# Refining a nanobody against an MGMT family protein

The target is an MGMT family protein from a Leptospiraceae bacterium: MSADRQSLNNANDLRNRIVQCIKSIPAGRVASYGQIAKMAGHPRAARQVARVLRQSGRSENLPWHRIINSGGRISLPGRGQIDSPYARQKSLLIKEGIKFDATDRVDFKQFGVRRIRRADMSSKASRKR

The starting nanobody, numbered sequentially along its chain: QVQLQESGGGLVQAGGSLRLSCAASGNINPASIMGWYRQAPGKERELVAGINYVGLTNYADSVKGRFTISRDNAKNTVYLQMNSLKPEDTAVYYCAVKRRDLGPNGGPKTYWGQGTQVTVSS

In silico complex, binder last:
């Protein structure tokens, strides 16, 4: 009972942290799979983020469309096709105001999620006054 | 649920034009595909044209160059401009919305209008 139950509890804890991190992405922002893994406290768990999206994206109504690869691109297939996973993700992002460049890349500097740590950066800037 | 209200069908002479409209109400998400299908007596319902939220289109080969699909996302309305009509275009035209679950593996659910008759006389 104890070892198997502990392993299930640990897996659920990681999954729940990943879910919460995904839910925290506001409309009009994107994050990479690796960024979500890092925010969840497991920076090498990008594949786990993808697994959580496949297993729980629909049932938990996750904003799965706000997650793209580290190159700023949609990883799903069917670019240029009217009814494809690629087209569906792109449509959802454009509705939220995301812009794609001529090579179908999203600029993380403009559209990447921001962390609460901006208050810390403001504090450091205020020190010089 | 999605409800569809079609308009614009009728009788027209060969070579003429018609414009179909379809207003969709209910929960339409940006992943939805809007389009037109048609069914002539004794034939299978076939795709005429489709359009997604970002304006990518597809057309049946038999209507390319003659028909133009367009979409007003703010009104959830799709239009079909039908030019150079032929007697072979005679059919009931159905508005369709293919809505998908928002997950990456979501499957489609298709909602249909009641249909509007288009009759092209020779």
């Amino acid at each position: 009972m104890s070892a198997d139950r502990q392993s299930l509890n640990n897996a659920n804890d990681l999954r729940n942290r990943i879910v919460q991190c995904i839910k925290s992405i506001p409309a009009g922002r994107v994050a990479s799979y690796g960024q979500i893994a890092k925010m969840a406290g497991h920076p090498r768990a990008a594949r786990q983020v993808a697994r959580v999206l496949r297993q729980s994206g629909r049932s938990e109504n996750l904003p799965w469309h706000r997650i793209i690869n580290s190159g700023g691109r949609i990883s799903l297939p069917g670019r240029g096709q009217i009814d494809s996973p690629y087209a569906r993700q792109k449509s959802l992002l454009i509705k939220e105001g995301i812009k794609f460049d001529a090579t179908d890349r999203v600029d993380f500097k403009q559209f990447g999620v921001r962390r609460i740590r901006r208050a810390d950066m403001s504090s450091k800037a205020s020190r010089k006054r | 649920q999605v409800q569809l209200q079609e308009s614009g069908g009728g009788l027209v002479q060969a070579g003429g034009s018609l414009r179909l409209s379809c207003a969709a109400s209910g929960n339409i998400n940006p992943a939805s595909i809007m389009g037109w299908y048609r069914q002539a007596p004794g034939k299978e319902r076939e795709l005429v044209a489709g359009i997604n939220y970002v304006g990518l289109t597809n057309y049946a080969d038999s209507v390319k160059g003659r028909f133009t699909i367009s979409r007003d996302n703010a009104k959830n309305t799709v239009y079909l401009q039908m030019n150079s009509l032929k007697p072979e275009d005679t059919a009931v035209y159905y508005c369709a919305v293919k809505r998908r679950d928002l997950g990456p593996n979501g499957g489609p659910k298709t909602y249909w209008g009641q249909g509007t008759q288009v009759t092209v006389s020779s």

Every structure and effect on binding here is a computational prediction, not a measurement.

## Trial 1

The model suggests that changing Ile51 to Asn and Asn52 to Val leaves affinity far lower than before. Both sit in CDR2, where Ile51 grazes the target's Ile82 and Asn52 rests against it, hydrogen bonding to its backbone. Valine's side chain cannot make that bond, but the variant has no reliable pose and either change could be responsible. The starting design remains the template.

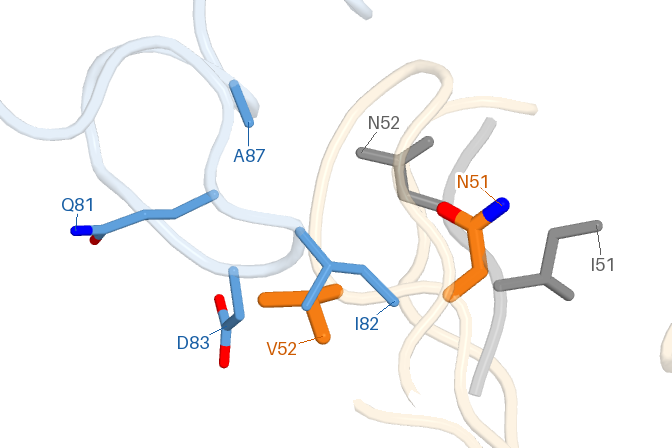
Ile51 to Asn and Asn52 to Val, superposed on the earlier pose near target Ile82, with old side chains gray, new ones orange and target residues blue. These views use one predicted model apiece and draw its polar contacts as dashes; only those that persist from model to model count as bonds in the text.

## Trial 2

Against the template, Gly103 to Pro is predicted to be about equivalent. This CDR3 glycine skims the target's Arg58 and Trp64. Proline settles against Arg58 without evident benefit and is not kept.

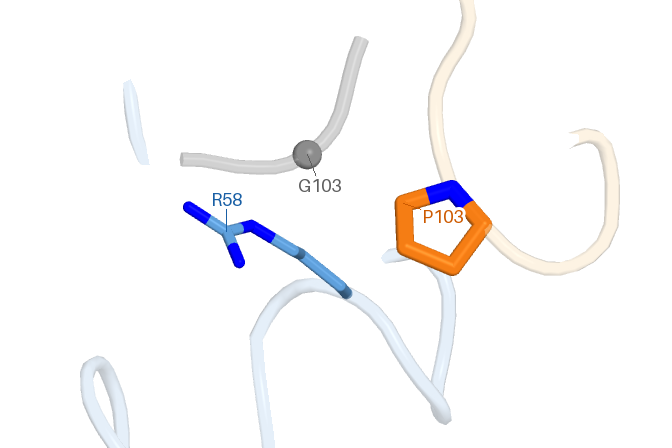
Gly103 to Pro beside target Arg58.

## Trial 3

Bearing Pro104 to Lys and Asn105 to Gly, the binder is expected to bind more strongly. Pro104 lay against the target's Trp64, whereas lysine meets Ser59 and forms a backbone-to-backbone hydrogen bond with Arg58. Position 105 has no steady contact either way. Replacing proline frees a backbone NH and may let CDR3 relax, though neither change is tested alone. This becomes the template.

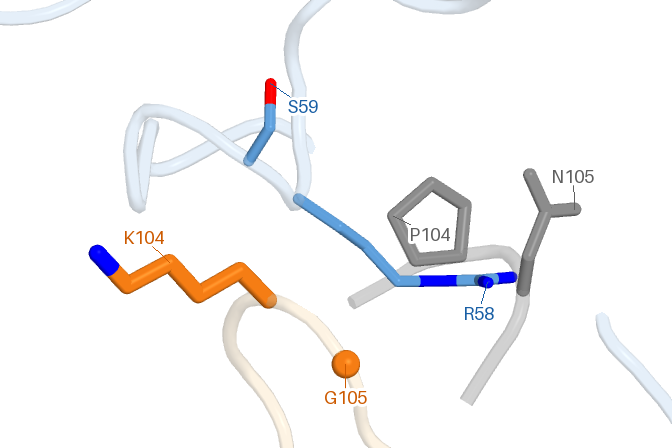
Pro104 to Lys and Asn105 to Gly near target Arg58 and Ser59.

## Trial 4

With Asn52 to Ser and Lys104 to Gly, predicted binding is diminished. The shorter serine loses the hydrogen bond to the target's Ile82, and glycine loses the one to Arg58. The binder's Leu56 gains contact with Ile82, which apparently does not compensate. Both changes are dropped.

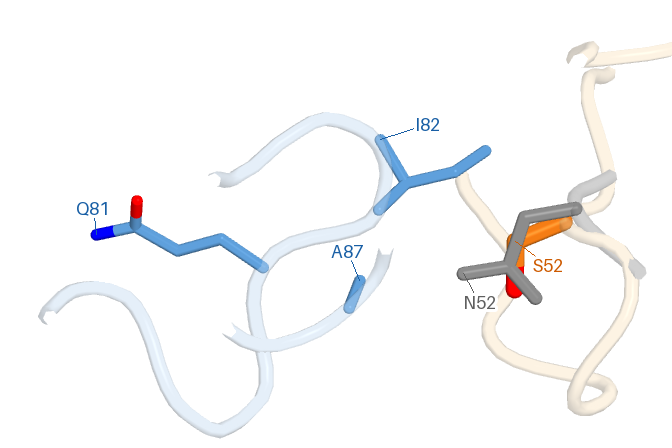
Asn52 to Ser near target Gln81, Ile82 and Ala87.

## Trial 5

The computed outcome of Val54 to Tyr is a greatly destabilized complex. In CDR2, valine lies against the target's helical Lys90, Ser91 and Ile94. The model cannot place the variant with confidence, so no contacts explain the result. The template stands.

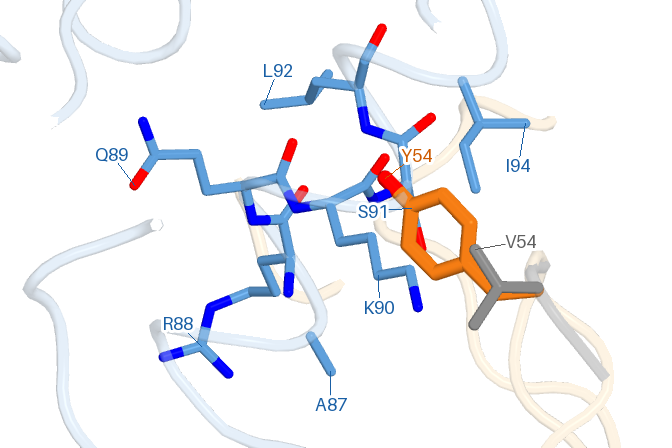
Val54 to Tyr, superposed on the earlier pose near target Lys90, Ser91 and Ile94.

## Trial 6

Should the binder carry Asn52 to Tyr, its affinity is predicted to fall sharply. No dependable pose emerges, and the change is discarded. Asparagine's compact amide seems well matched to the backbone of the target's Ile82, and a large ring probably cannot reproduce that hydrogen bond.

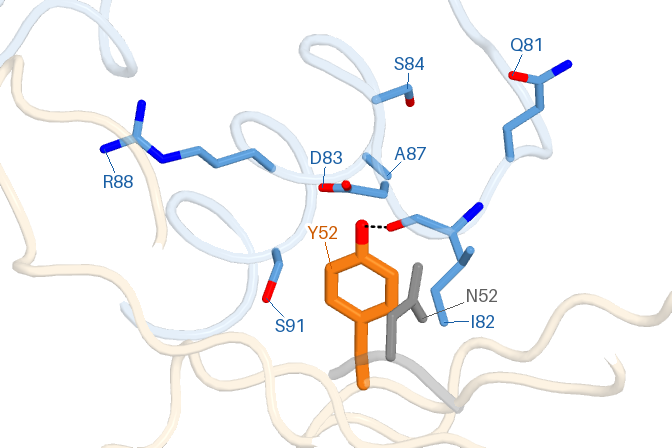
Asn52 to Tyr near target Ile82, Asp83 and Ala87.

## Trial 7

The model suggests that Tyr53 to Arg leaves affinity much lower. This CDR2 ring covers the target's Ser91, Ile94 and Lys95. Arginine would replace a flat aromatic surface with a positive charge near Lys95, a plausible cause, although the variant's placement is too uncertain to confirm it. Tyr53 stays.

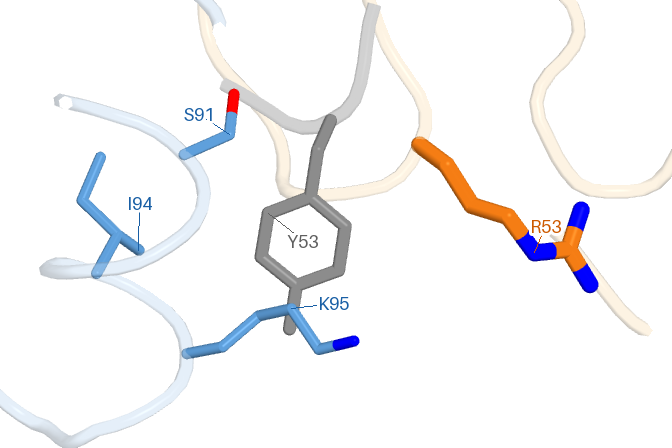
Tyr53 to Arg beside target Ser91, Ile94 and Lys95.

## Trial 8

Compared with the template, Ile51 to Tyr is predicted to be far worse. Isoleucine hardly reaches the target's Ile82, and the variant has no trustworthy pose. Position 51 usually faces into a nanobody's core, so a bulky ring may disturb the support for CDR2. Ile51 stays.

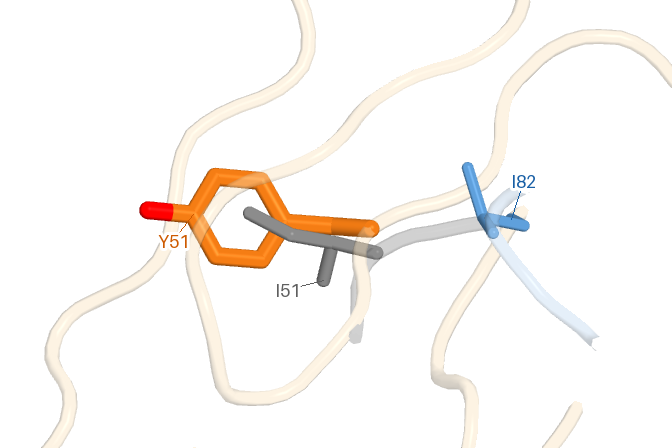
Ile51 to Tyr near target Ile82.

## Trial 9

Bearing Lys104 to Arg, the binder is expected to bind with about the same strength. Arginine keeps the charge but only brushes the target's Arg58 and Ser59, without the backbone hydrogen bond. That bond therefore looks dispensable. The template keeps lysine.

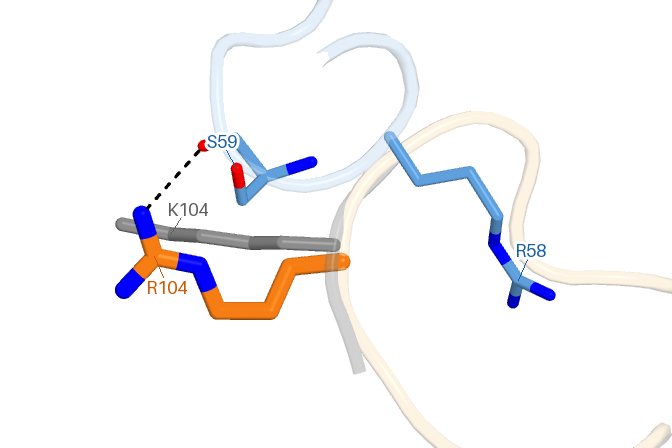
Lys104 to Arg near target Arg58 and Ser59.

## Trial 10

With Ile33 to Leu and Leu102 to Ala, modelled binding is diminished. At CDR1 position 33, leucine preserves the contacts with the target's Ile82 and Asp83. In CDR3, alanine gives up a hydrophobic contact with Leu92 and merely grazes Arg58. That loss may outweigh the binder's Leu56 gaining Gln81 and Ile82, but the changes cannot be separated. Neither is kept.

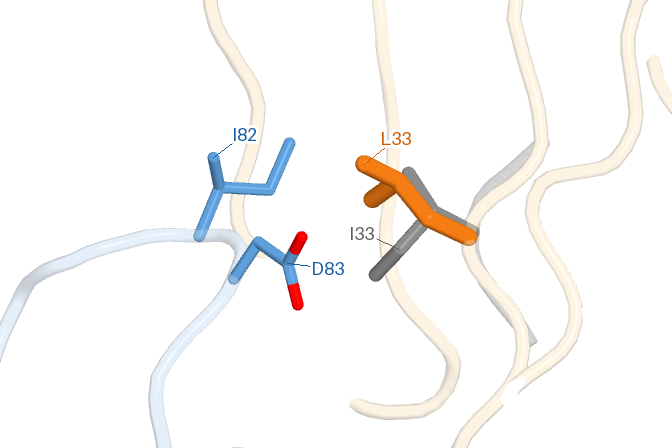
Ile33 to Leu beside target Ile82 and Asp83.

## Trial 11

The predicted outcome of Ile33 to Leu with Leu56 to Gly is a less stable complex. Leu33 again keeps its contacts, while Gly56 in CDR2 loses leucine's hold on the target's Gly80 and only skims Ile82. The missing side chain may be costly, but so may Leu33, which appears in both weakened pairs. The template stands.

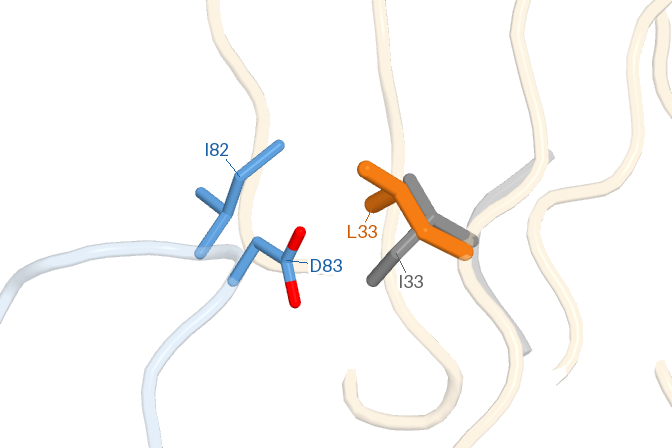
Ile33 to Leu next to target Ile82 and Asp83.

## Trial 12

Should the binder carry Arg100 to Tyr, its affinity is expected to rise. This CDR3 arginine forms a salt bridge with the target's Asp83, but also sits against the like-charged Arg88. Neutral tyrosine lies against both and hydrogen bonds to each. Relieving the repulsion while engaging both residues probably outweighs the lost salt bridge. This becomes the template.

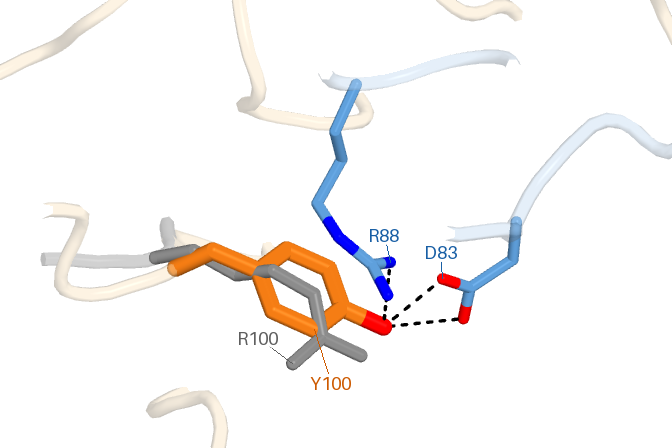
Arg100 to Tyr with target Asp83 and Arg88.

## Trial 13

The model suggests that Gly103 to Ala with Lys104 to His leaves affinity about where it was. In this template, both positions only brush the target around Arg58 and Ser59. The replacements also touch Arg58 lightly, so little seems at stake. Neither is adopted.

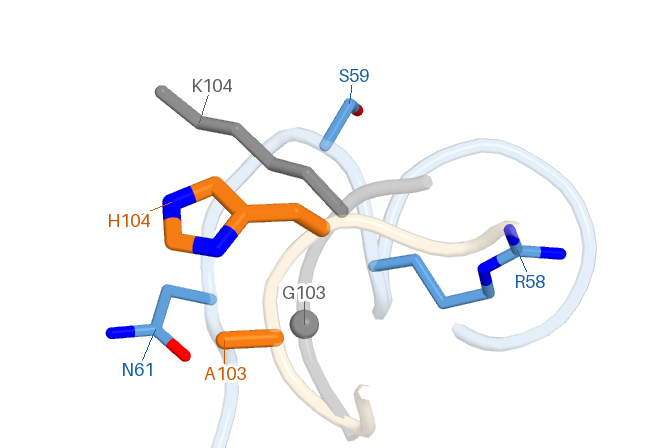
Gly103 to Ala and Lys104 to His near target Arg58, Ser59 and Asn61.

## Trial 14

Against the template, Ile51 to Val is computed to be roughly equivalent. Both residues graze the target's Ile82, and the binder's Tyr53 loses contact with Ile94 at no clear cost. As another branched hydrophobic residue, valine probably supports CDR2 much as isoleucine does. The template keeps Ile51.

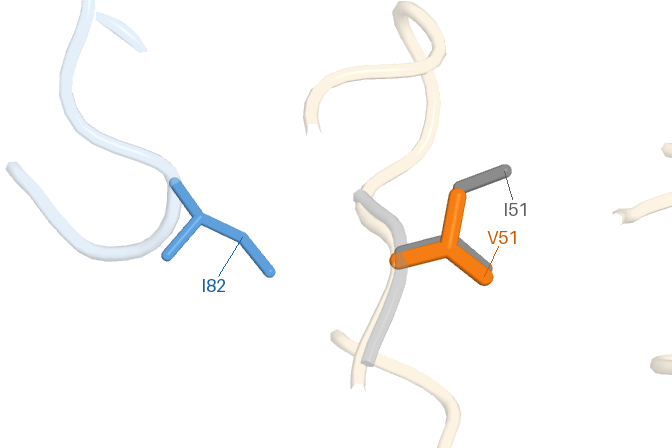
Ile51 to Val near target Ile82.

## Trial 15

Bearing Leu56 to Tyr, the binder is predicted to bind about as strongly as before. Tyrosine keeps leucine's contacts with the target's Gly80 and Ile82 and adds Gln81 and Ala87. There is evidently room for a ring, but the wider contact brings no clear gain. Leu56 stays.

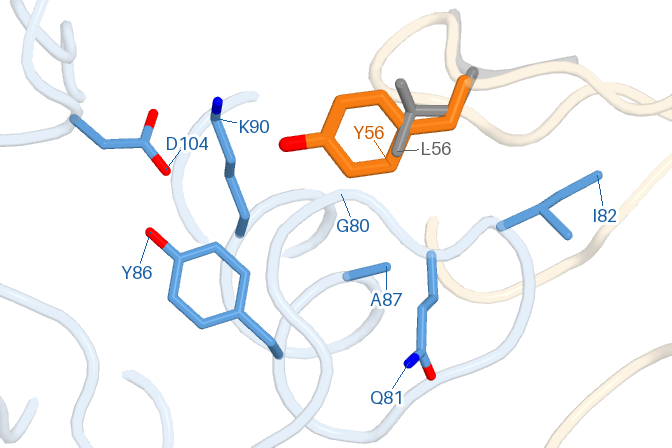
Leu56 to Tyr among target Gly80, Gln81, Ile82 and Ala87.

## Trial 16

With Leu56 to Thr and Gly105 to Trp, predicted binding is diminished. Threonine retains the target's Ile82 but no longer reaches Gly80. Gly105 only skimmed Arg58, and tryptophan finds no steady partner. Either less coverage at 56 or less CDR3 flexibility could be responsible. Both changes are dropped.

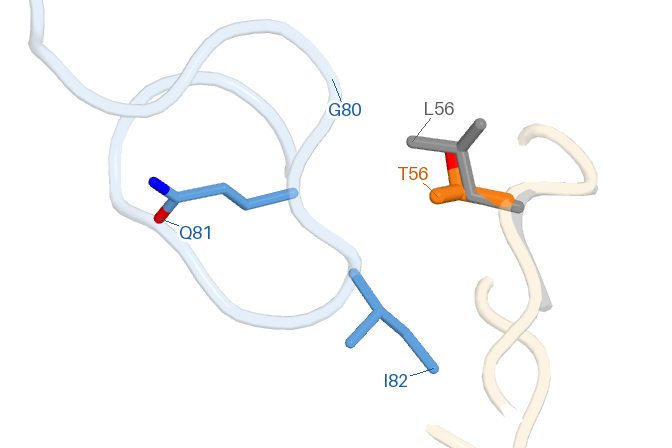
Leu56 to Thr beside target Gly80, Gln81 and Ile82.

## Trial 17

The computed outcome of Val54 to Tyr on the current template is a more stable complex. The ring keeps valine's contacts with the target's Lys90, Ser91 and Ile94 and extends to Ala87, while the binder's Leu56 gains Gln81. This becomes the template.

The same change fared very badly in trial 5, and the two templates differ only by Arg100 to Tyr. Perhaps Tyr100 steadies the binder in a position where the larger ring can cover the helix.

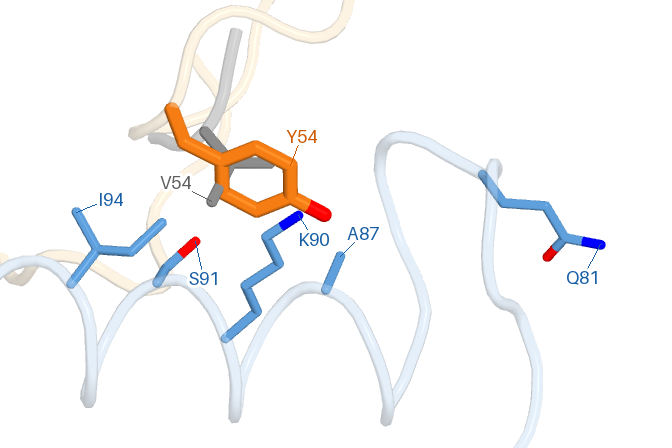
Val54 to Tyr against target Ala87, Lys90, Ser91 and Ile94.

## Trial 18

Should the binder carry Ala31 to Asp and Tyr53 to Asn, its affinity is predicted to drop steeply. In CDR1, Asp31 keeps contact with the target's Arg88 and adds Leu92, but forms no salt bridge. Asn53 hydrogen bonds to Ser91 and its backbone, yet gives up Ile94 and Lys95. The binder's Pro30 also loses Ser91, and its Asn52 no longer rests against Ile82. The new bonds seem a poor trade for the lost surface, though either change could contribute. Neither is kept.

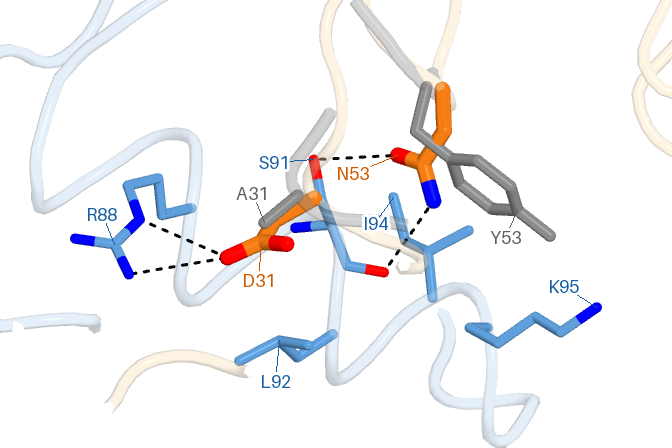
Ala31 to Asp and Tyr53 to Asn near target Arg88, Ser91, Leu92, Ile94 and Lys95.

## What this target wants

The best design comes from trial 17. It carries Val54 to Tyr, Arg100 to Tyr, Pro104 to Lys and Asn105 to Gly, and is predicted to bind far better than the start, with a confidently modelled interface.

Its sequence: QVQLQESGGGLVQAGGSLRLSCAASGNINPASIMGWYRQAPGKERELVAGINYYGLTNYADSVKGRFTISRDNAKNTVYLQMNSLKPEDTAVYYCAVKRYDLGKGGGPKTYWGQGTQVTVSS

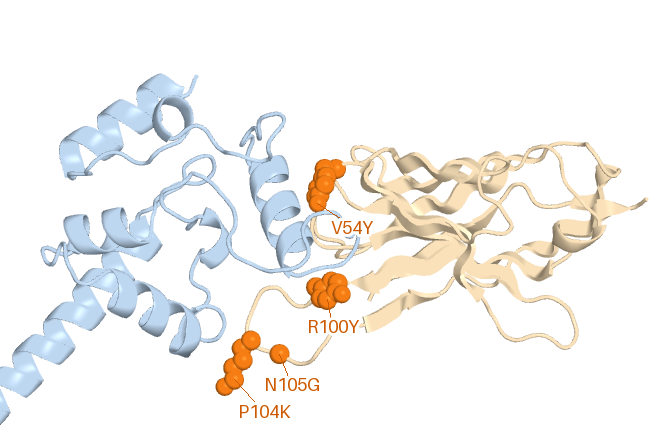
The final complex, with the target pale blue, the binder pale orange and changed side chains as orange spheres.

The predictions favor aromatic and hydrophobic coverage of the target's helix from Ala87 to Lys95. The binder's Tyr53 and Tyr54 provide it, joined by Pro30, Ala31 and Leu102, although tyrosine at 54 helps only alongside Tyr100.

On the target's Gly80 to Asp83 loop, they favor Asn52 for its hydrogen bond to the backbone of Ile82, and a sizeable side chain such as leucine or tyrosine at 56. The binder's Ile33 and Asn58 also contact Ile82. Its Lys98 supplies a salt bridge to Asp83, while neutral Tyr100 suits the oppositely charged Asp83 and Arg88 better than arginine does.

Binder positions 103 and 104 tolerate several side chains, and position 51 does best with isoleucine or valine. The predictions argue against bulky rings at 51 or 52, replacing Tyr53, and putting a positive charge beside the target's Arg88. Shrinking Leu56 or Leu102 also looks risky, though both were tested only with other changes.